Designing a minibinder against ribosomal protein bL9

The target was large ribosomal subunit protein bL9 from Candidatus Liptonbacteria.

Target sequence: MRVLLVRDVPGVGKKNEVRTVPDGYGRNFLIPQGLARMATEGVVRETSMRHDQEEKRREELLLAHRAAAERLKGMKLSLEVKAGEKGEVWSPVGAKDIAKALAGKGLGNIEVKLERPLKQLGAHRVTVDFGLGVTCSLSVELTPS

Starting binder sequence: SEKELDRVLYFPHKVFKAMDKAKDPLAFYRRNKRKARKLMKEVKDNPEARKHLRALLNYLDFQEEKVLAQ

The two are predicted to dock like this:
């Protein structure tokens, strides 16, 4: 009989695969144990359609992330901060502060990668992660307020 | 663990694959019930693995009873 695997089953196949198994194995173990479902034409078509929809959504999201990264490449983010006479910033600028500023410019749902808070005036470069392997480098300039 | 569950699930696969080819069905059922009980003790902290092994044990018990009733 043909079954749709609900999870990986050693010796049979992987999750979401349709496999042919002995009738006794499918009917008396795999299906009752919730490890597989009977593979009808409707079940096979439904699983294939769901997979295709997930791939399309992932492709659209990836394109959106790449477009956002291209916008960010052409951007120079300026932040006004209080600093001392030697250019030392009184309240160091962290990843959260940069993310908040980017959200204000319509670039939400991103992660700013910053090992140490920015403690000096002037130009800095930070990494922004959009997800799905899409990253870019952002210019951040700290100016005296 | 997931690795422990995978090891357990390979056993029913083997049992069902070999079941129709057994020359002595009664000995086959009894031998594989003993193996399943031993494996049950090895996975005492894994309820999902034990659920599957108990289902196999129940099925082998049922098959043995059918043969003995003939």
């Amino acid at each position: 009989m043909r079954v749709l695997l609900v999870r990986d089953v050693p010796g049979v196949g992987k999750k979401n695969e349709v496999r042919t198994v002995p009738d006794g194995y499918g009917r008396n173990f795999l299906i009752p144990q919730g490890l597989a479902r009977m593979a009808t034409e409707g079940v096979v078509r439904e699983t294939s359609m769901r997979h295709d929809q997930e791939e399309k959504r992932r492709e659209e999201l990836l394109l959106a992330h790449r477009a956002a990264a291209e916008r960010l490449k052409g951007m120079k983010l300026s932040l006004e901060v209080k600093a001392g006479e030697k250019g030392e910033v009184w309240s160091p600028v962290g990843a959260k502060d940069i993310a908040k500023a980017l959200a204000g410019k319509g670039l939400g749902n991103i992660e700013v990668k910053l090992e140490r808070p920015l403690k000096q005036l002037g130009a800095h470069r930070v990494t922004v992660d959009f997800g799905l392997g899409v990253t870019c480098s952002l210019s951040v300039e700290l100016t005296p307020s | 663990s997931e690795k422990e569950l995978d090891r357990v699930l390979y056993f029913p696969h083997k049992v069902f694959k070999a079941m129709d080819k057994a020359k002595d069905p009664l000995a086959f059922y009894r031998r594989n019930k003993r193996k399943a009980r031993k494996l049950m003790k090895e996975v005492k902290d894994n309820p999902e693995a034990r659920k599957h092994l108990r289902a196999l044990l129940n099925y082998l018990d049922f098959q043995e009873e059918k043969v003995l009733a003939q």

All structures and effects on binding described here are computed predictions, and none has been tested by experiment.

1. H13F raised predicted affinity over the starting design. In the binder's first helix, His13 had rested against the target's Gly11 and Tyr25. Phe13 kept both contacts and also reached the target's Val12. Glycine has no side chain, so it leaves a stretch of backbone on which a flat ring can lie, and the larger, less polar phenyl ring may have covered this patch more fully. The variant became the running best.

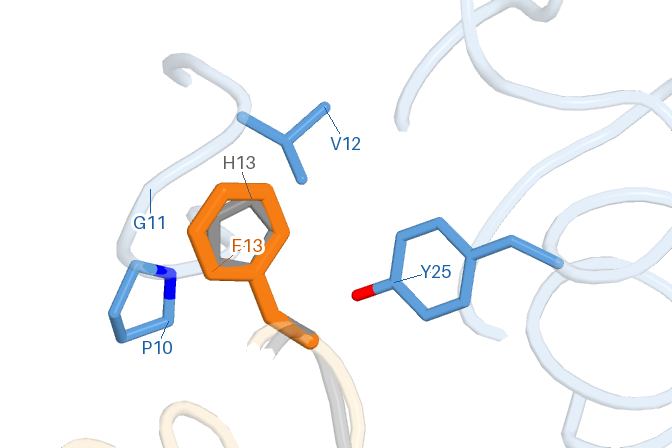
H13F beside target Pro10, Gly11, Val12 and Tyr25, with the old side chain in gray, the new one in orange and target residues in blue. Throughout, dashed lines are the polar contacts of just the one model drawn; the text counts only contacts that most of the models share.

2. With D6N, predicted affinity was essentially unchanged. Asp6, in the binder's first helix, had formed a salt bridge with the target's Arg7 and touched its Pro10. Asn6, similar in shape but neutral, hydrogen-bonded to Arg7 and stayed against Pro10. A polar partner for the arginine seemed to be enough, even without a charge. The edit was not kept.

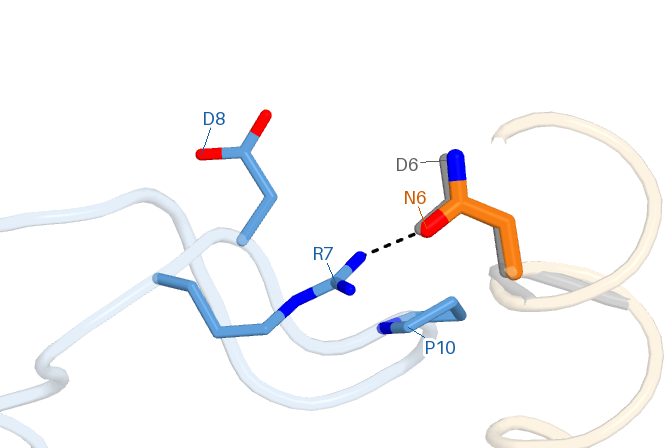
D6N with target Arg7, Asp8 and Pro10.

3. K3R and Y59I together left predicted affinity about where it was. Neither lysine nor arginine at binder position 3 made lasting contact with the target. In the third helix, Tyr59 had both touched and hydrogen-bonded to the target's Asn28. Ile59 could not form that bond, but it touched Asn28 and the target's Phe29, while binder Phe16 lost contact with Asn28. The new nonpolar contact may have offset these losses. Neither edit was carried forward.

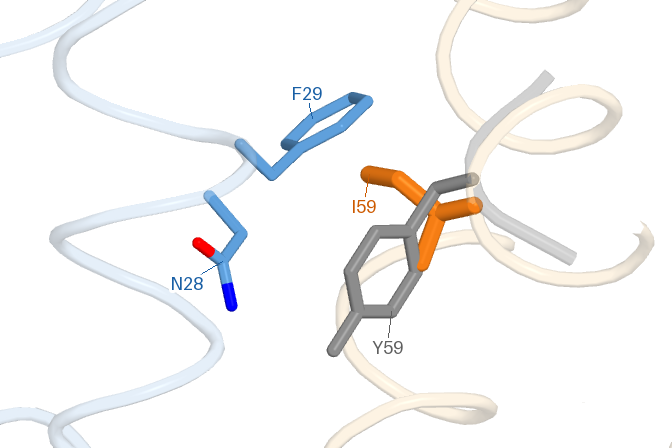
Y59I with target Asn28 and Phe29.

4. F13Y made no appreciable difference to predicted affinity. Binder Tyr13 met the target's Gly11, Val12 and Tyr25 just as Phe13 had, and its hydroxyl added a hydrogen bond to the Gly11 backbone. Polar groups give up bonds to water when they pair at an interface, which may be why the extra bond brought no net gain. Phe13 stayed.

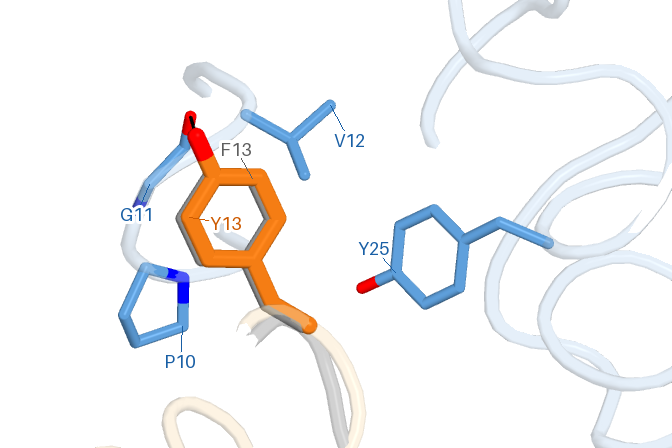
F13Y with target Pro10, Gly11, Val12 and Tyr25.

5. Predicted affinity was far lower with L5D. Leu5, in the binder's first helix, had lain against the target's Arg7, and with Asp5 the binder could no longer be placed reliably on the target. An acid next to an arginine can look attractive, but arginine also has a hydrocarbon stem that suits nonpolar neighbors. Losing leucine's bulk probably mattered, as may adding a negative charge near binder Glu2 and Asp6. The edit was discarded.

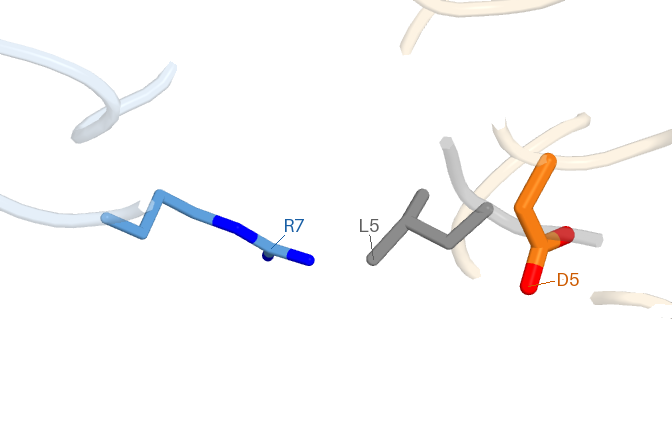
L5D with target Arg7.

6. The pair L5F and Y10T lowered predicted affinity sharply. In the running best, binder Leu5 touched the target's Arg7, and Tyr10, on the same helix, covered the target's Pro10 and Gly11. The variant had no dependable bound arrangement, so its contacts could not be read. A rigid ring might have fitted poorly at position 5, or the short threonine might have left the target loop uncovered. The two effects could not be separated, and both edits were dropped.

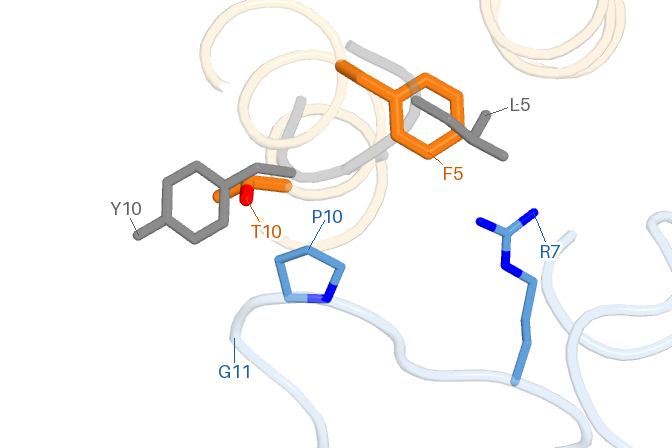
L5F and Y10T with target Arg7, Pro10 and Gly11.

7. Y10T combined with F16H also gave much lower predicted affinity. Besides losing the Tyr10 ring over the target's Pro10 and Gly11, the binder lost Phe16, which had sat against Gly24, Tyr25, Asn28 and Phe29 on a target helix. Histidine is smaller and more polar, a plausible mismatch for those aromatic neighbors. Again the model settled on no convincing complex. The threonine edit was common to this variant and the previous one, which made it a suspect, but it was never tested alone. The running best stood.

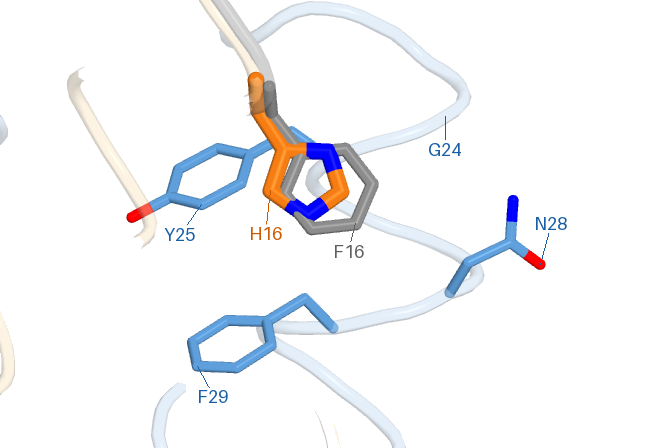
F16H with target Gly24, Tyr25, Asn28 and Phe29.

8. K51E left predicted affinity much the same. Lys51, in the binder's third helix, had only grazed the target's Gln33, and Glu51 did likewise. Reversing the charge probably meant little because the residue sat at the margin of the interface, beside a neutral partner. The edit was not adopted.

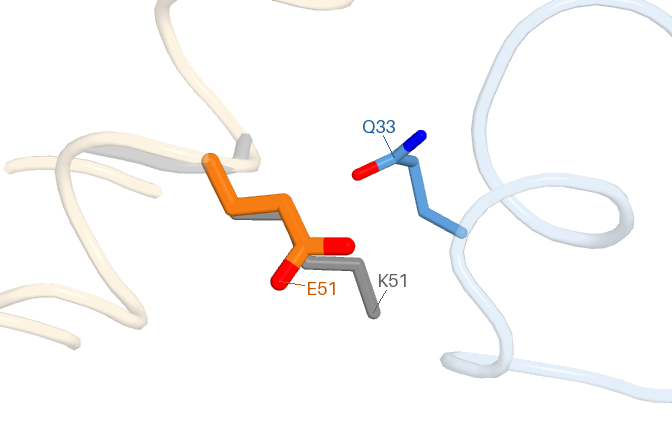
K51E with target Gln33.

9. For F13I, predicted affinity was lower. Binder Ile13 still touched the target's Val12 and Tyr25 but lost the contact that Phe13 made with Gly11. Isoleucine is strongly hydrophobic, so nonpolar character alone was evidently not enough. Its branched shape probably could not lie along the glycine backbone as the rings of histidine, phenylalanine and tyrosine had. Phe13 was retained.

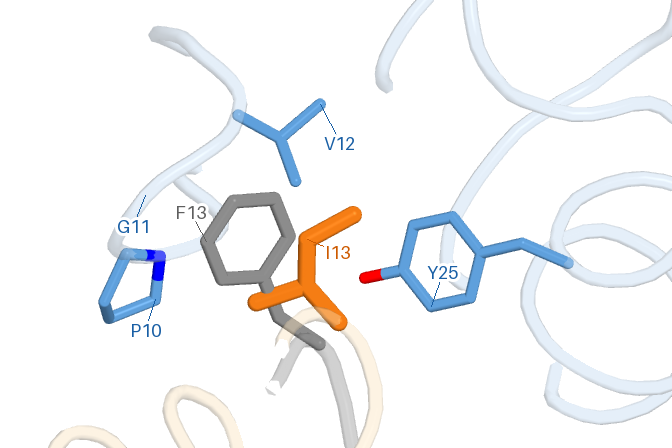
F13I with target Pro10, Gly11, Val12 and Tyr25.

10. L9H brought a large drop in predicted affinity. In the running best, Leu9 projected from the binder's first helix into a largely nonpolar spot among the target's Arg7, Pro10 and Leu35. With His9, no trustworthy binding position emerged. A flat, polar ring probably suited neither the shape nor the chemistry of the space that leucine had filled, and the variant was set aside.

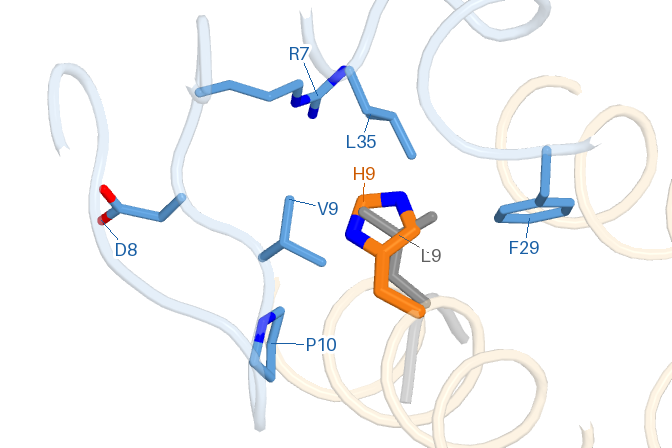
L9H with target Arg7, Asp8, Val9, Pro10, Phe29 and Leu35.

11. With K17M and E65R, predicted affinity was higher. Lys17, in the binder's first helix, had made no persistent target contact, whereas Met17 settled against the target's Pro22 and Tyr25. Methionine is flexible and nonpolar, which suits packing against such rings. Position 65, in the third helix, stayed clear of the target as either glutamate or arginine. The new methionine contacts were the likelier explanation, although an indirect effect of the charge reversal could not be excluded. Both edits entered the running best.

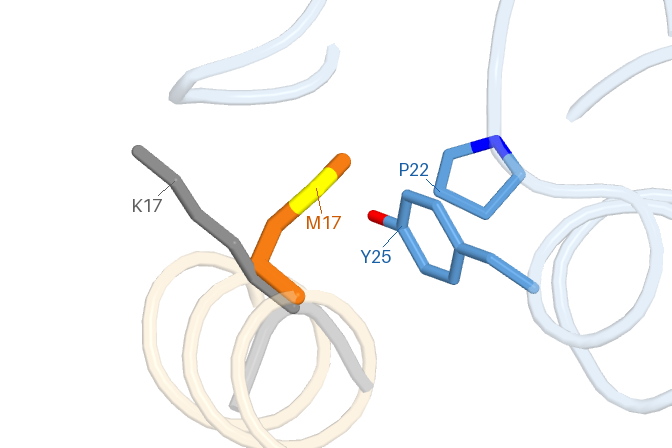
K17M with target Pro22 and Tyr25.

12. L5Q together with F16W lowered predicted affinity. Binder Gln5 replaced leucine's packing against the target's Arg7 with a hydrogen bond. Trp16 touched the same target residues as Phe16, namely Gly24, Tyr25, Asn28 and Phe29. Elsewhere on the binder, His52 gained contact with Phe29 and Tyr59 lost its hydrogen bond to Asn28. The bulkier tryptophan may have nudged the third helix, or the lost nonpolar packing at position 5 may have been the cost. Neither edit was kept.

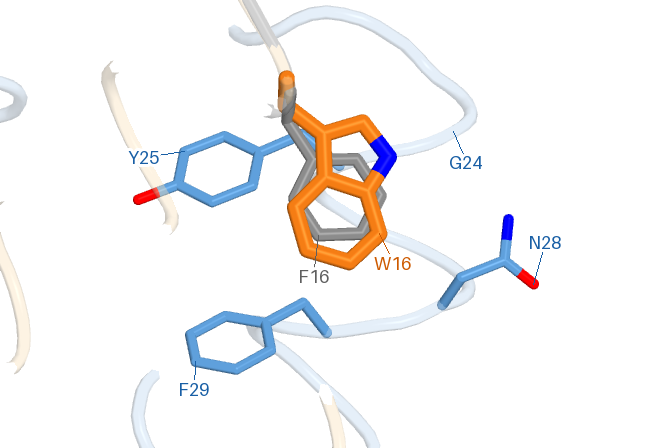
F16W with target Gly24, Tyr25, Asn28 and Phe29.

13. P12I gave higher predicted affinity. Pro12 and Ile12, in the middle of the binder's first helix, both touched the target's Phe29. Binder His52 now reached Phe29 too, while Leu9 lost contact with the target's Leu35 and Phe16 with its Asn28. This reshuffling did not by itself explain the gain. Isoleucine may have fitted the Phe29 ring more closely, and it restored the backbone NH that proline lacks, which could have steadied the helix. The variant became the running best.

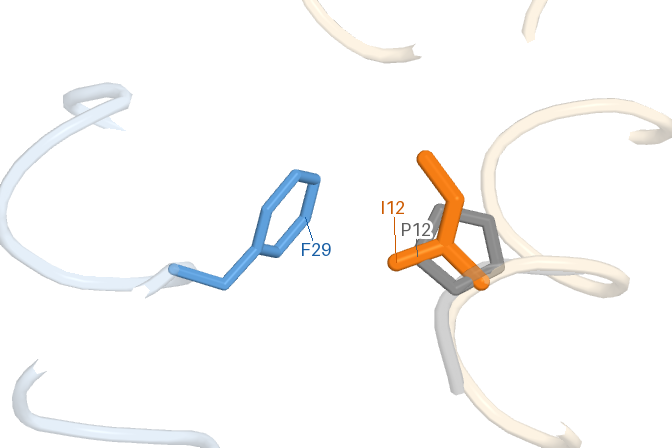
P12I with target Phe29.

14. Predicted affinity fell steeply with L9V and F13K. Binder Leu9 had by now been resting on the target's Pro10 and Phe29, and Phe13 on its Gly11, Val12 and Tyr25. The variant could not be positioned with confidence. Valine shortened one nonpolar side chain, and lysine replaced a ring with a flexible, charged chain. Either could have undermined the interface, and both were rejected.

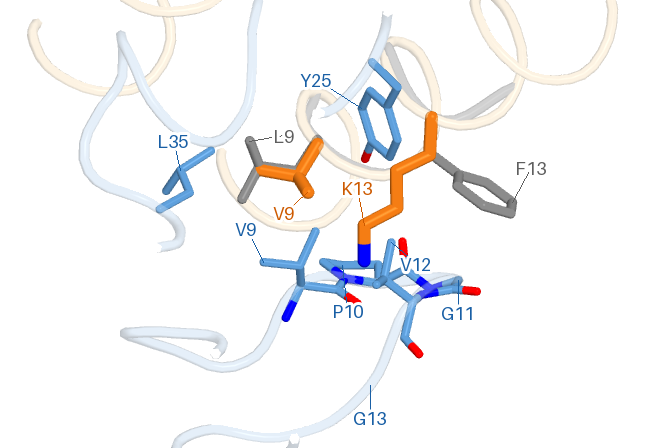
L9V and F13K, laid onto the earlier design's pose, with target Val9, Pro10, Gly11, Val12, Gly13, Tyr25 and Leu35.

15. E2D with L9F gave far lower predicted affinity. Near the binder's N-terminus, Glu2 had only brushed the target's Arg7, and Asp2 made no lasting contact. Phe9 kept leucine's contacts with the target's Pro10 and Phe29 and added its Val9 and Leu35. Binder Phe16 also regained Asn28, and Glu48 formed a salt bridge with Arg7. However, binder Asp6 lost its own salt bridge to Arg7, and Phe13 came away from Gly11 and Val12. The larger ring may have pried the first helix off the target loop, although it was not tested alone. Both edits were dropped.

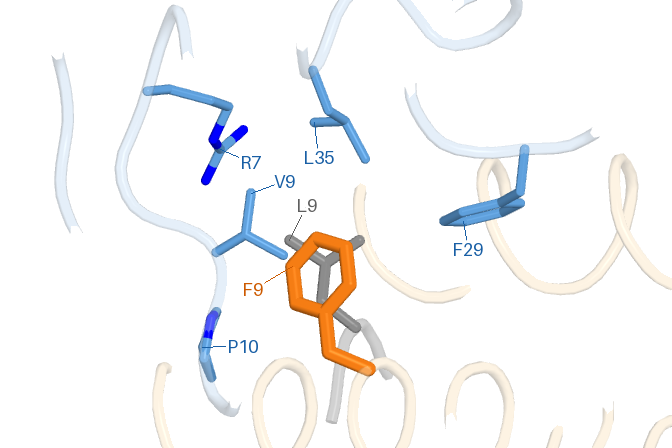
L9F with target Arg7, Val9, Pro10, Phe29 and Leu35.

16. The combination of L5Y and I12M made predicted affinity much lower. Binder Tyr5 kept leucine's packing against the target's Arg7 and added a hydrogen bond to it, while Met12 touched the target's Phe29 as Ile12 had. These contacts offered no explanation for so large a loss, and neither edit could be singled out. The running best was left as it was.

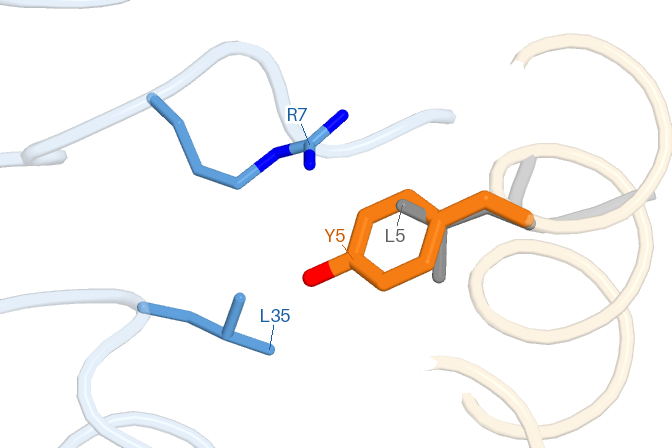
L5Y with target Arg7 and Leu35.

17. F13H left predicted affinity roughly level with the running best. The restored binder His13 touched the target's Gly11 and Tyr25 and lost Val12, but this time it also hydrogen-bonded to Tyr25. That bond may have compensated for the lost packing. Phenylalanine's advantage in the first variant thus seemed to depend on the rest of the binder, which had since changed. The edit was not taken up.

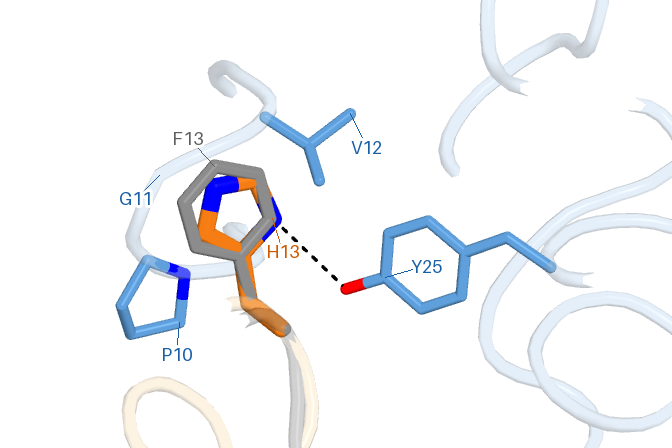
F13H with target Pro10, Gly11, Val12 and Tyr25.

The best design overall was variant 13, carrying P12I, H13F, K17M and E65R. Its predicted affinity was far higher than that of the starting design, and its interface was modeled with confidence.

Final binder sequence: SEKELDRVLYFIFKVFMAMDKAKDPLAFYRRNKRKARKLMKEVKDNPEARKHLRALLNYLDFQERKVLAQ

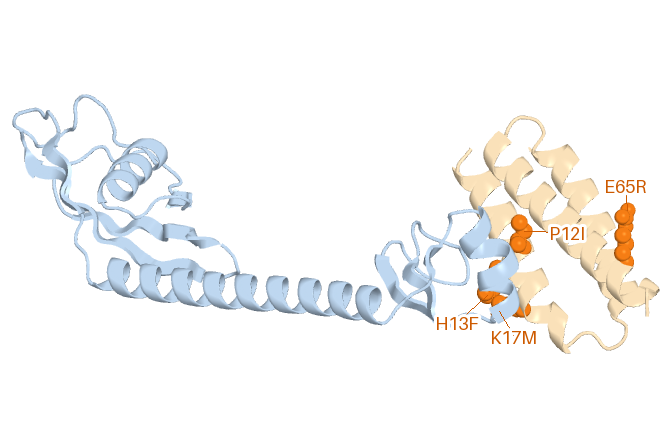
The final complex, with the target in pale blue, the binder in pale orange and side chains that differ from the start as orange spheres.

The predictions favored a binder whose first helix laid closely fitting nonpolar side chains across the target's Pro10 to Val12 loop and its Tyr25 and Phe29. On the binder, they favored leucine at positions 5 and 9, isoleucine at 12, and an aromatic ring at 13, where phenylalanine, tyrosine and, in the later design, histidine all served. Tyr10, Phe16 and Met17 completed this face, though none was varied alone. Position 6 could meet the target's Arg7 with either aspartate or asparagine. From the third helix, His52 and Ala55 lay against the target's Phe29 and Gln33, and Tyr59, which appeared replaceable, met its Asn28.

The predictions argued against aspartate at binder position 5, histidine at 9 and isoleucine at 13. More broadly, every variant that replaced Leu5, Leu9, Tyr10 or Phe16 had lower predicted affinity, although most carried a second edit. Extra bulk or an added hydrogen bond was no dependable route to higher predicted affinity, and the modeled gains came with well-fitted nonpolar side chains beside the target's Tyr25 and Phe29.